Side-chain preferences of a minibinder against a Bacillaceae glutaredoxin

The surface that the binder covers on this Bacillaceae glutaredoxin is formed by helical segments and neighbouring loops. It runs from an acidic patch, past a methionine and a histidine, to a group of aliphatic side chains beside a short polar loop. The binder, a 76-residue minibinder, meets it with two helices.

Target sequence: MRNVILYTKNPCSLCDEAKMMLELLQKDYSFNLIERDIETNDEWMERYHLLIPCVIIGEESFDGSQIDWDTLVRALQNGE

Starting binder sequence: PPGELAEAQRKAKEAEARFGRFLPDSQQLIDDADARGELTPEQVAYYRNNLAEVREYVQRSLAEQRAEIRRLEAAR

In silico complex, binder last:
């Protein structure tokens, strides 16, 4: 079962929306959702602070300006 | 305890140096890309909002670290 990584912070409404979409997609696609709070790790903060929410599916990475339902579905279908 | 104070001071110094470096660089990156016309208005708002939230986080984090240092100094 593949891992999908979601980099987040709190509060973050876009992060909440991305998580909700991924949880709904778990009904149709098999993956583990791994959340990483960048406020708990200085390397994640430095790397991802502009990109949150950031979703990693396989070798693809999407920041909050790129995340929508169609983009996530396409990425999950490619990684099947 | 002196080990706890030294570690808190080291952590605060490292955080100040790290945030002092990447926050100005990130601001300049957004401004330069916007000036070159490489970002949509939505992307500008998205990146600027993320940077503003990180600045608030950094201010809180450094203030908490300074408060912890003062607490450890007073406990000696």
């Amino acid at each position: 079962m593949r891992n999908v990584i979601l980099y987040t912070k709190n509060p973050c409404s876009l992060c909440d929306e991305a998580k909700m979409m991924l949880e709904l997609l778990q009904k149709d696609y098999s993956f583990n959702l791994i959340e990483r709070d960048i406020e708990t790790n200085d390397e994640w903060m430095e790397r991802y602070h502009l990109l949150i929410p950031c979703v990693i599916i396989g070798e693809e990475s999407f920041d909050g300006s790129q995340i929508d339902w169609d983009t996530l579905v396409r990425a999950l279908q490619n990684g099947e | 305890p002196p080990g706890e104070l030294a570690e808190a001071q080291r952590k605060a110094k490292e955080a100040e140096a790290r945030f002092g470096r990447f926050l100005p660089d990130s601001q300049q990156l957004i401004d330069d890309a916007d000036a070159r016309g490489e970002l949509t208005p939505e992307q500008v708002a998205y990146y600027r909002n993320n940077l503003a939230e990180v600045r608030e986080y950094v201010q809180r984090s450094l203030a908490e670290q300074r408060a912890e240092i003062r607490r450890l100094e007073a406990a000696r």

On the binder's first helix, R18, F22, S26 and I30 lie along the target stretch from D42 to L50. Its second helix reaches from Y46, beside target L14 and G64, to Y57, beside target E39 and M45. Each design below makes one substitution in the working design, the best sequence up to that point. All structures and outcomes are computed, and none has been confirmed by experiment.

1. Given E53->Q, the variant is expected to fall short of the starting design in binding the target. Binder E53, on the second helix, forms a salt bridge with target K9. Glutamine is similar in size but neutral, so the lost charge is a plausible cause, although the variant's modelled placement is too uncertain to show its contacts. E53 stays.

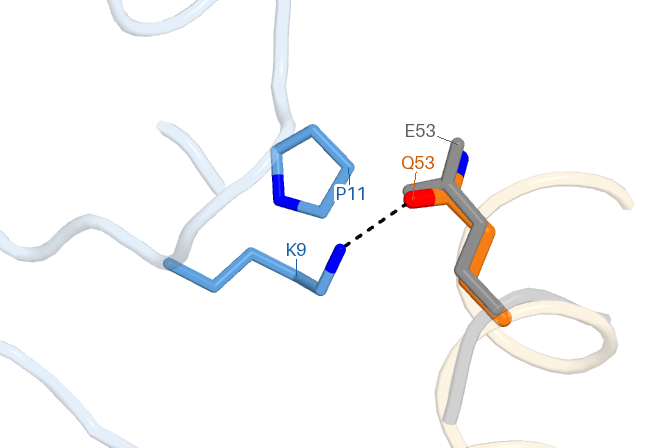
The E53->Q site near target K9 and P11, with the old side chain in gray, the new one in orange and target residues in blue. Each close-up shows one of several predicted models, with close polar atoms joined by dashes; some don't hold up in repeat predictions, and the text doesn't count them.

2. The predicted affinity of the Y46->F variant comes out far ahead of the working design's. The tyrosine rests against target L14, I52, D63, G64 and S65 and hydrogen-bonds to the backbone of target L51, I52 and G64. Phenylalanine gives up those bonds and the D63 contact but keeps the remaining packing. Burying the hydroxyl may cost more in lost hydration than its bonds repay. F46 is carried forward.

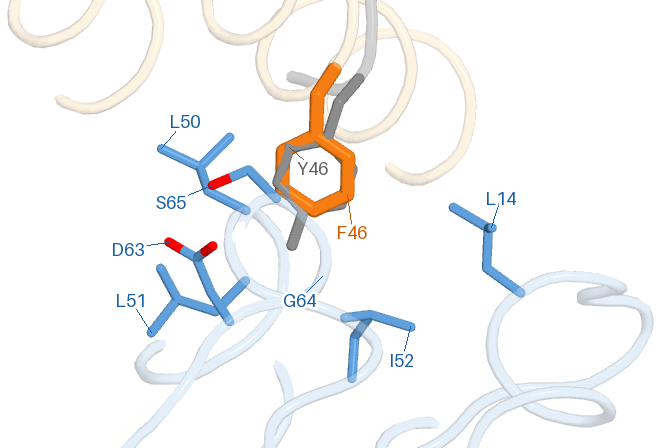
Y46->F among target L14, I52, D63, G64 and S65.

3. Following Y47->R, the complex is predicted to be much less stable. Binder Y47, on the second helix, lies against target L50 and D63 and hydrogen-bonds to the latter. Arginine could in principle pair with that aspartate, but no reliable arrangement emerges for it. The ring and hydroxyl probably suit this partly nonpolar site better, and Y47 is retained.

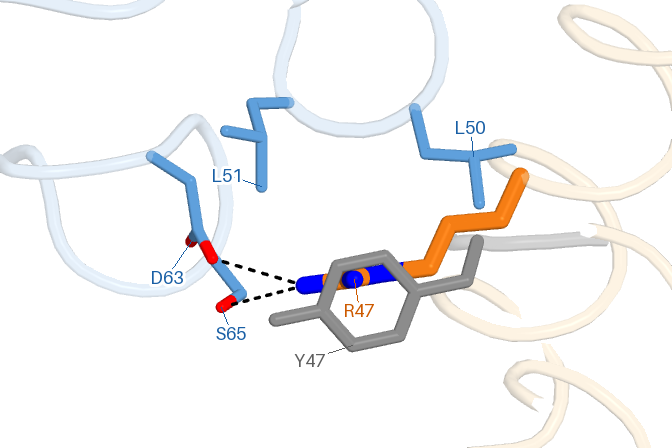
Y47->R beside target L50, L51, D63 and S65.

4. The prediction is that K11->E leaves binding essentially unchanged. Neither residue at this first-helix position makes a persistent target contact, which may explain why charge reversal is tolerated. The salt bridge from binder R18 to target E46 disappears without evident cost. The working design keeps K11.

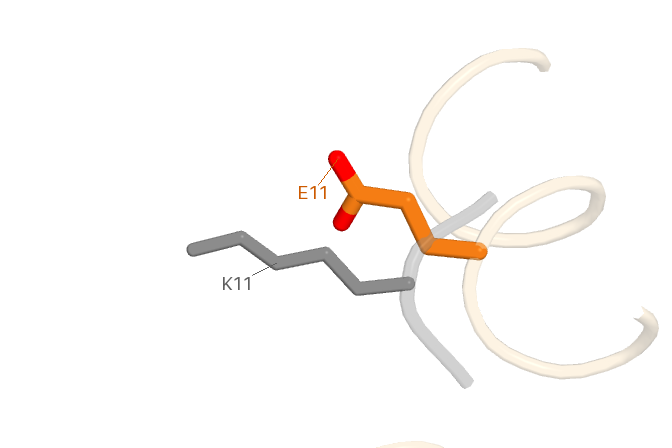
K11->E, with no target residue near enough to be drawn.

5. The N50->Q variant is expected to lose a great deal of affinity. From the second helix, binder N50 touches target L50 and hydrogen-bonds to the backbone of target L50 and I52. Glutamine keeps the packing and the I52 bond but loses the bond to L50, suggesting that its extra methylene misaligns the amide. Elsewhere, binder Y47 gains a hydrogen bond to target S65, and binder S26 stops packing against target H49. N50 stays.

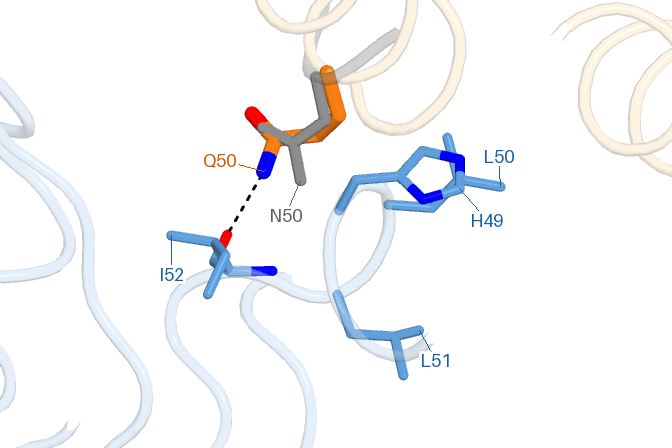
N50->Q alongside target H49, L50, L51 and I52.

6. With L51->A, the variant is predicted to fall far short of the working design. Binder L51, on the second helix, sits against target L50, which alanine scarcely reaches. The shorter side chain probably leaves a gap in the nonpolar cover around that leucine, and it is not adopted.

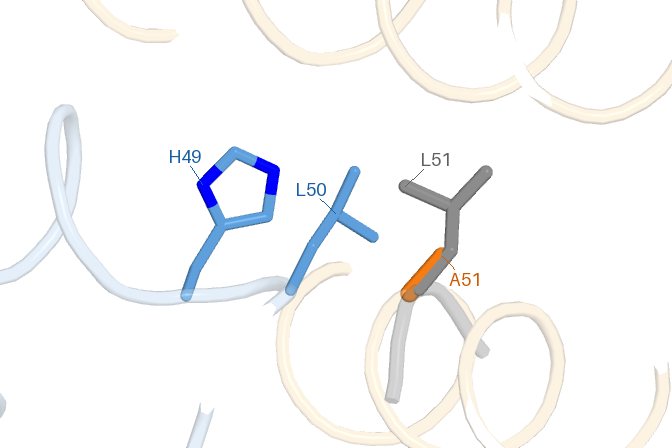
Binder L51->A opposite target H49 and L50.

7. The computed affinity of the Y57->P variant comes out behind. Binder Y57 contacts target E39 and M45 and hydrogen-bonds to the E39 backbone, whereas proline only touches E39. Binder R18 also gains packing against target E46, while binder S26 loses its packing against target H49. Both the missing M45 contact and proline's tendency to distort helices may contribute. Y57 remains.

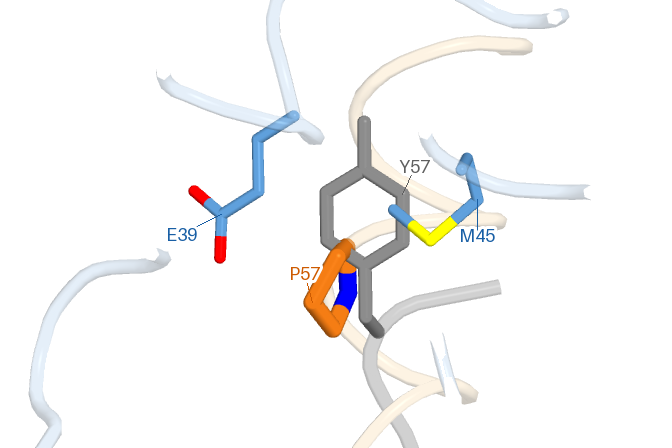
Y57->P next to target E39 and M45.

8. After F22->M, the modelled complex is more stable. On the first helix, phenylalanine meets target M45, E46 and H49, while methionine here meets only E46 and H49. The contacts do not explain the gain, though a flexible, unbranched chain may fit this surface more comfortably than a rigid ring. M22 joins F46 in the working design.

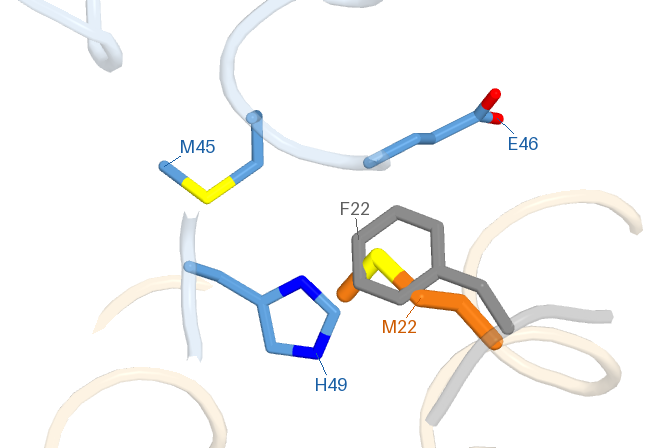
F22->M facing target M45, E46 and H49.

9. The expectation is that F46->P greatly weakens binding. The binder's ring lies against target L14, D63, G64 and S65, and the proline variant cannot be positioned with confidence. Proline removes both the aromatic surface and a backbone amide hydrogen, so packing and helix geometry may suffer together. F46 is kept.

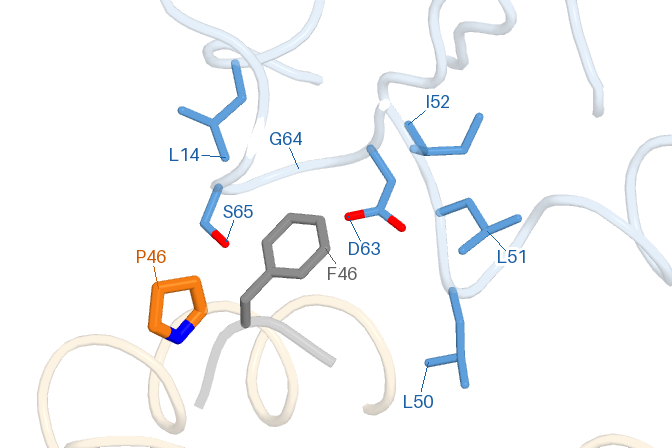
F46->P near target L14, I52 and the loop from D63 to S65.

10. The Y57->M variant is predicted to keep roughly the affinity of the working design. Methionine preserves the contacts with target E39 and M45 and also reaches target K9, while binder F19 comes to touch M45. An aromatic ring therefore seems dispensable here, but the added contacts bring no clear benefit, and Y57 stays.

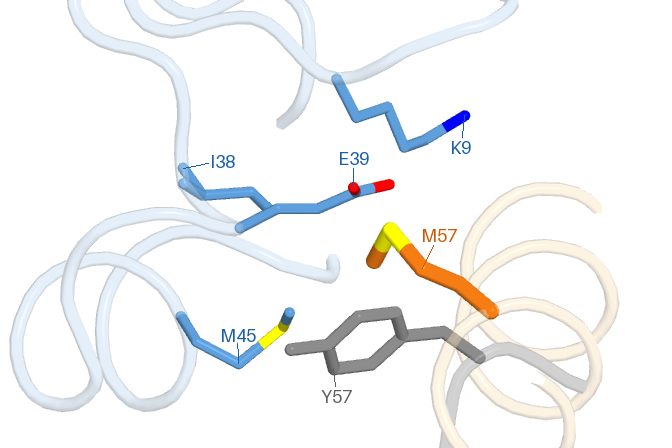
Y57->M with target K9, I38, E39 and M45.

11. Given M22->L, the variant is expected to bind less well than the working design. Leucine touches target E46 and H49 just as methionine does, so the contacts leave the difference unexplained. Shape may matter more than hydrophobicity alone, with the branched chain fitting less readily. M22 is retained.

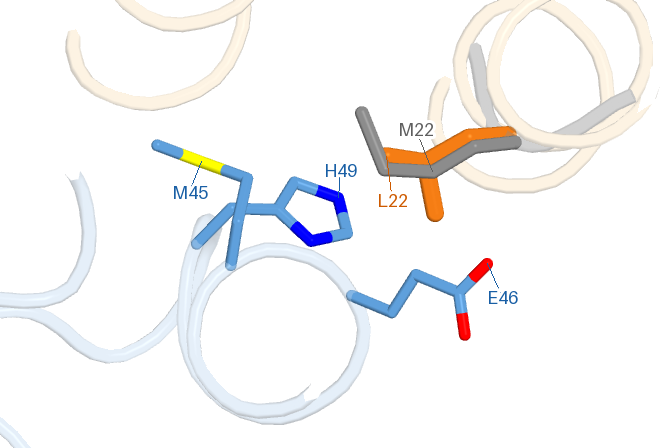
M22->L against target M45, E46 and H49.

12. The predicted affinity of the V54->N variant comes out far behind. Binder V54, on the second helix, rests on target M45 and H49. Asparagine stays against H49 and hydrogen-bonds to its side chain and backbone, but loses M45. Binder E53 also loses packing against target K9, while binder F46 gains contact with target L51. The new bonds apparently do not offset the cost of accommodating the amide, and V54 stays.

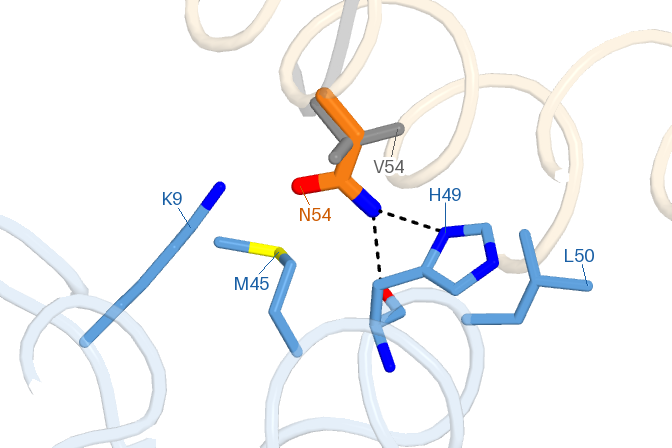
V54->N amid target K9, M45, H49 and L50.

13. Following Y57->F, the modelled complex is about equally stable. Phenylalanine covers target E39 and M45 as tyrosine does, and binder F19 again picks up M45. The hydroxyl thus appears to contribute little at this position. The working design is unchanged.

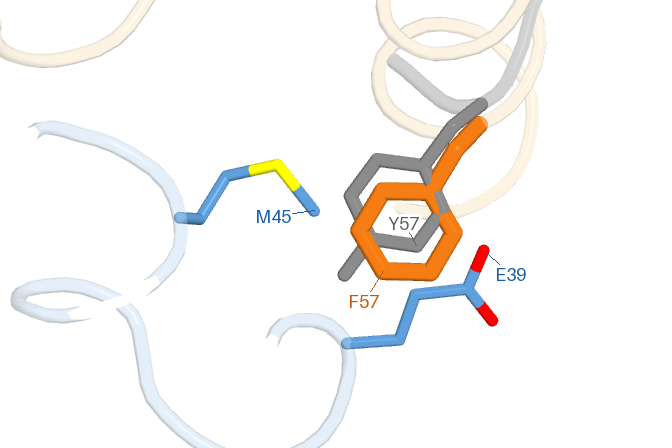
Y57->F beside target E39 and M45.

14. The calculation suggests that F46->Y weakens binding. Restoring the hydroxyl brings back the hydrogen bonds to the backbone of target L51, I52 and G64, together with packing against I52. The result agrees in direction with design 2 and supports the inference that this site prefers a wholly nonpolar ring. F46 remains.

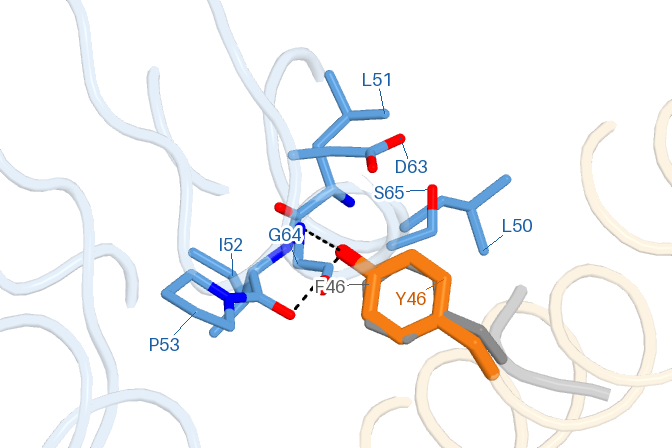
F46->Y near target L51, I52, D63, G64 and S65.

15. The S26->W variant is predicted to lose much of its affinity. Binder S26, on the first helix, fits against target H49 and L50 and hydrogen-bonds to H49. No dependable geometry is obtained with tryptophan, which is probably too bulky for the space and unable to reproduce the serine's bond. S26 is kept.

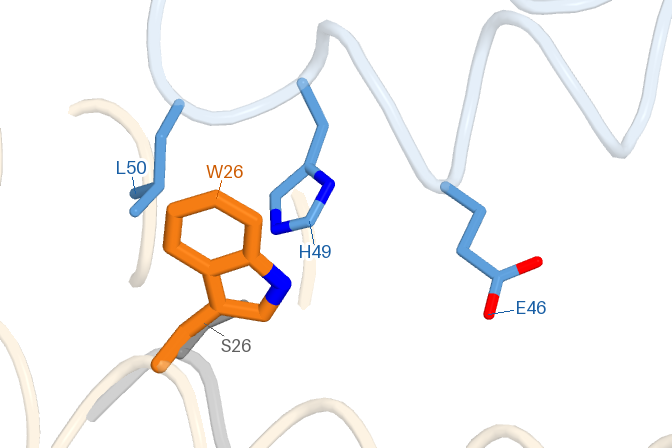
S26->W by target E46, H49 and L50.

16. With V54->R, the variant is expected to bind far less well than the working design. Arginine retains valine's contacts with target M45 and H49, and binder F46 gains target L51, so no lost contact accounts for the drop. A long, charged side chain may be costly to confine here, and it is not carried forward.

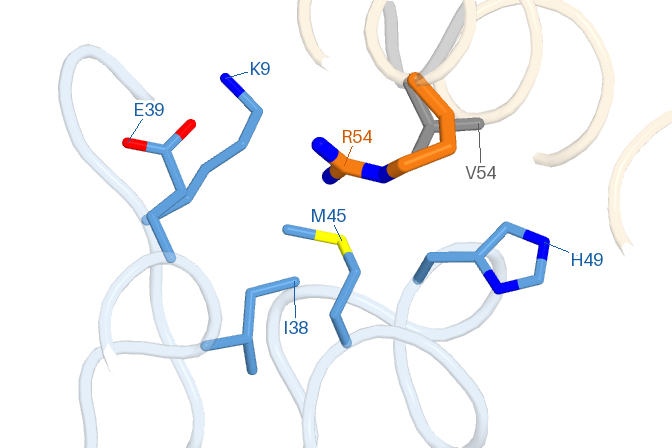
V54->R among target K9, E39, M45 and H49.

17. The computed affinity of the R18->K variant comes out about even. In the working design, binder R18 lies against target D42 and E46 and forms salt bridges with them. Lysine loses the packing but keeps the bridges, suggesting that either cation suits this acidic patch. R18 stays.

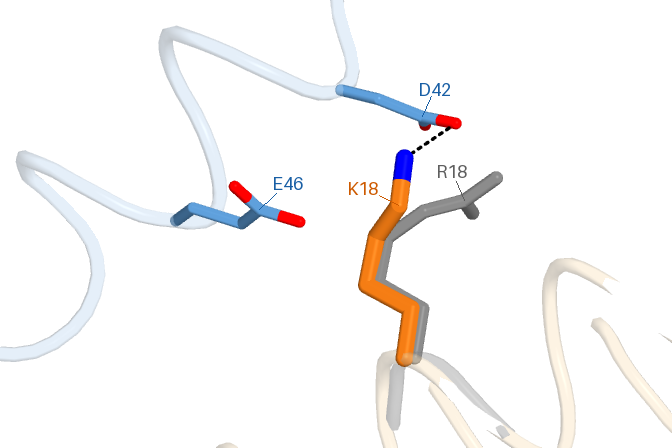
R18->K opposite target D42 and E46.

18. After V54->S, the complex is predicted to be much more stable. Serine gives up valine's contact with target M45, stays against target H49 and adds a hydrogen bond to it, while binder F19 gains contact with target D42. Since asparagine also bonds to H49 yet fares badly, as does the bulky arginine, the advantage probably lies in making the bond from a very small side chain. S54 enters the working design.

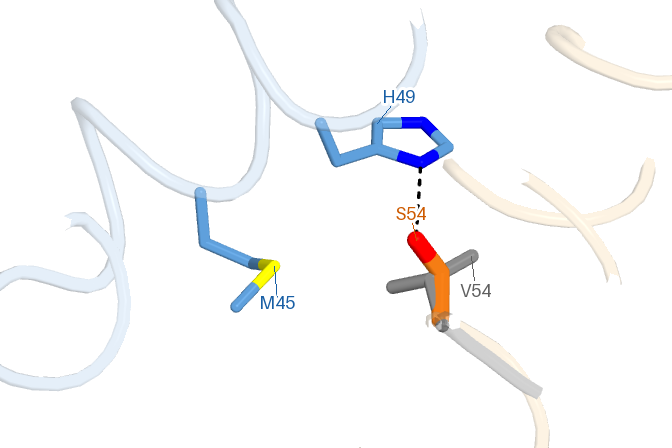
V54->S next to target M45 and H49.

19. The prediction is that E42->A leaves binding much as it is. Binder position 42 lies on the second helix, and neither glutamate nor alanine engages the target consistently from there, which is the likely reason. The substitution is not adopted.

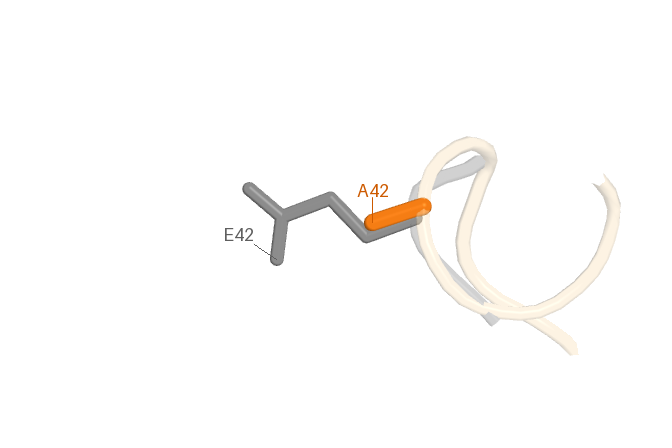
Binder E42->A, with no target residue close enough to appear.

The best design overall is design 18, which carries F22->M/Y46->F/V54->S. It is predicted to bind far better than the starting design, and its interface is modelled with confidence.

Final binder sequence: PPGELAEAQRKAKEAEARFGRMLPDSQQLIDDADARGELTPEQVAFYRNNLAESREYVQRSLAEQRAEIRRLEAAR

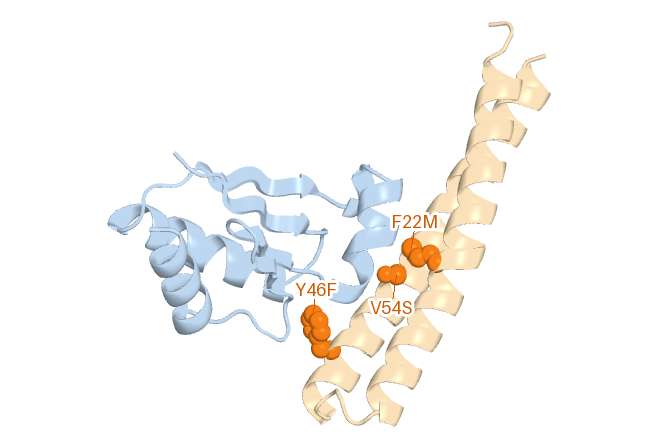
The whole final complex, with the target in pale blue, the binder in pale orange and the side chains that differ from the start as orange spheres.

The predictions favor a binder that encloses target L50 and offers small hydroxyl side chains to target H49. Binder S26, I30, Y47, N50 and L51 surround the leucine, with N50 also bonding to the target backbone and Y47 to target D63, while binder S26 and S54 bond to the histidine. On either side of this centre, the preferred residues are phenylalanine at binder position 46, against target L14 and I52, and methionine at position 22. Toward the edge, the predictions favor glutamate at binder position 53, opposite target K9, and accept arginine or lysine at 18 and tyrosine, phenylalanine or methionine at 57. Binder positions 11 and 42 tolerate the substitutions tried, and the contacting residues F19 and I30 remain untested.

The same predictions disfavor proline at binder positions 46 and 57, tryptophan at 26, arginine at 47, asparagine or arginine at 54, a longer amide at 50 and truncation to alanine at 51. Additional hydrogen bonds are no guarantee of better predicted binding, as binder Y46 and N54 illustrate. On this surface, a polar group appears to help only when the side chain carrying it also fits the site.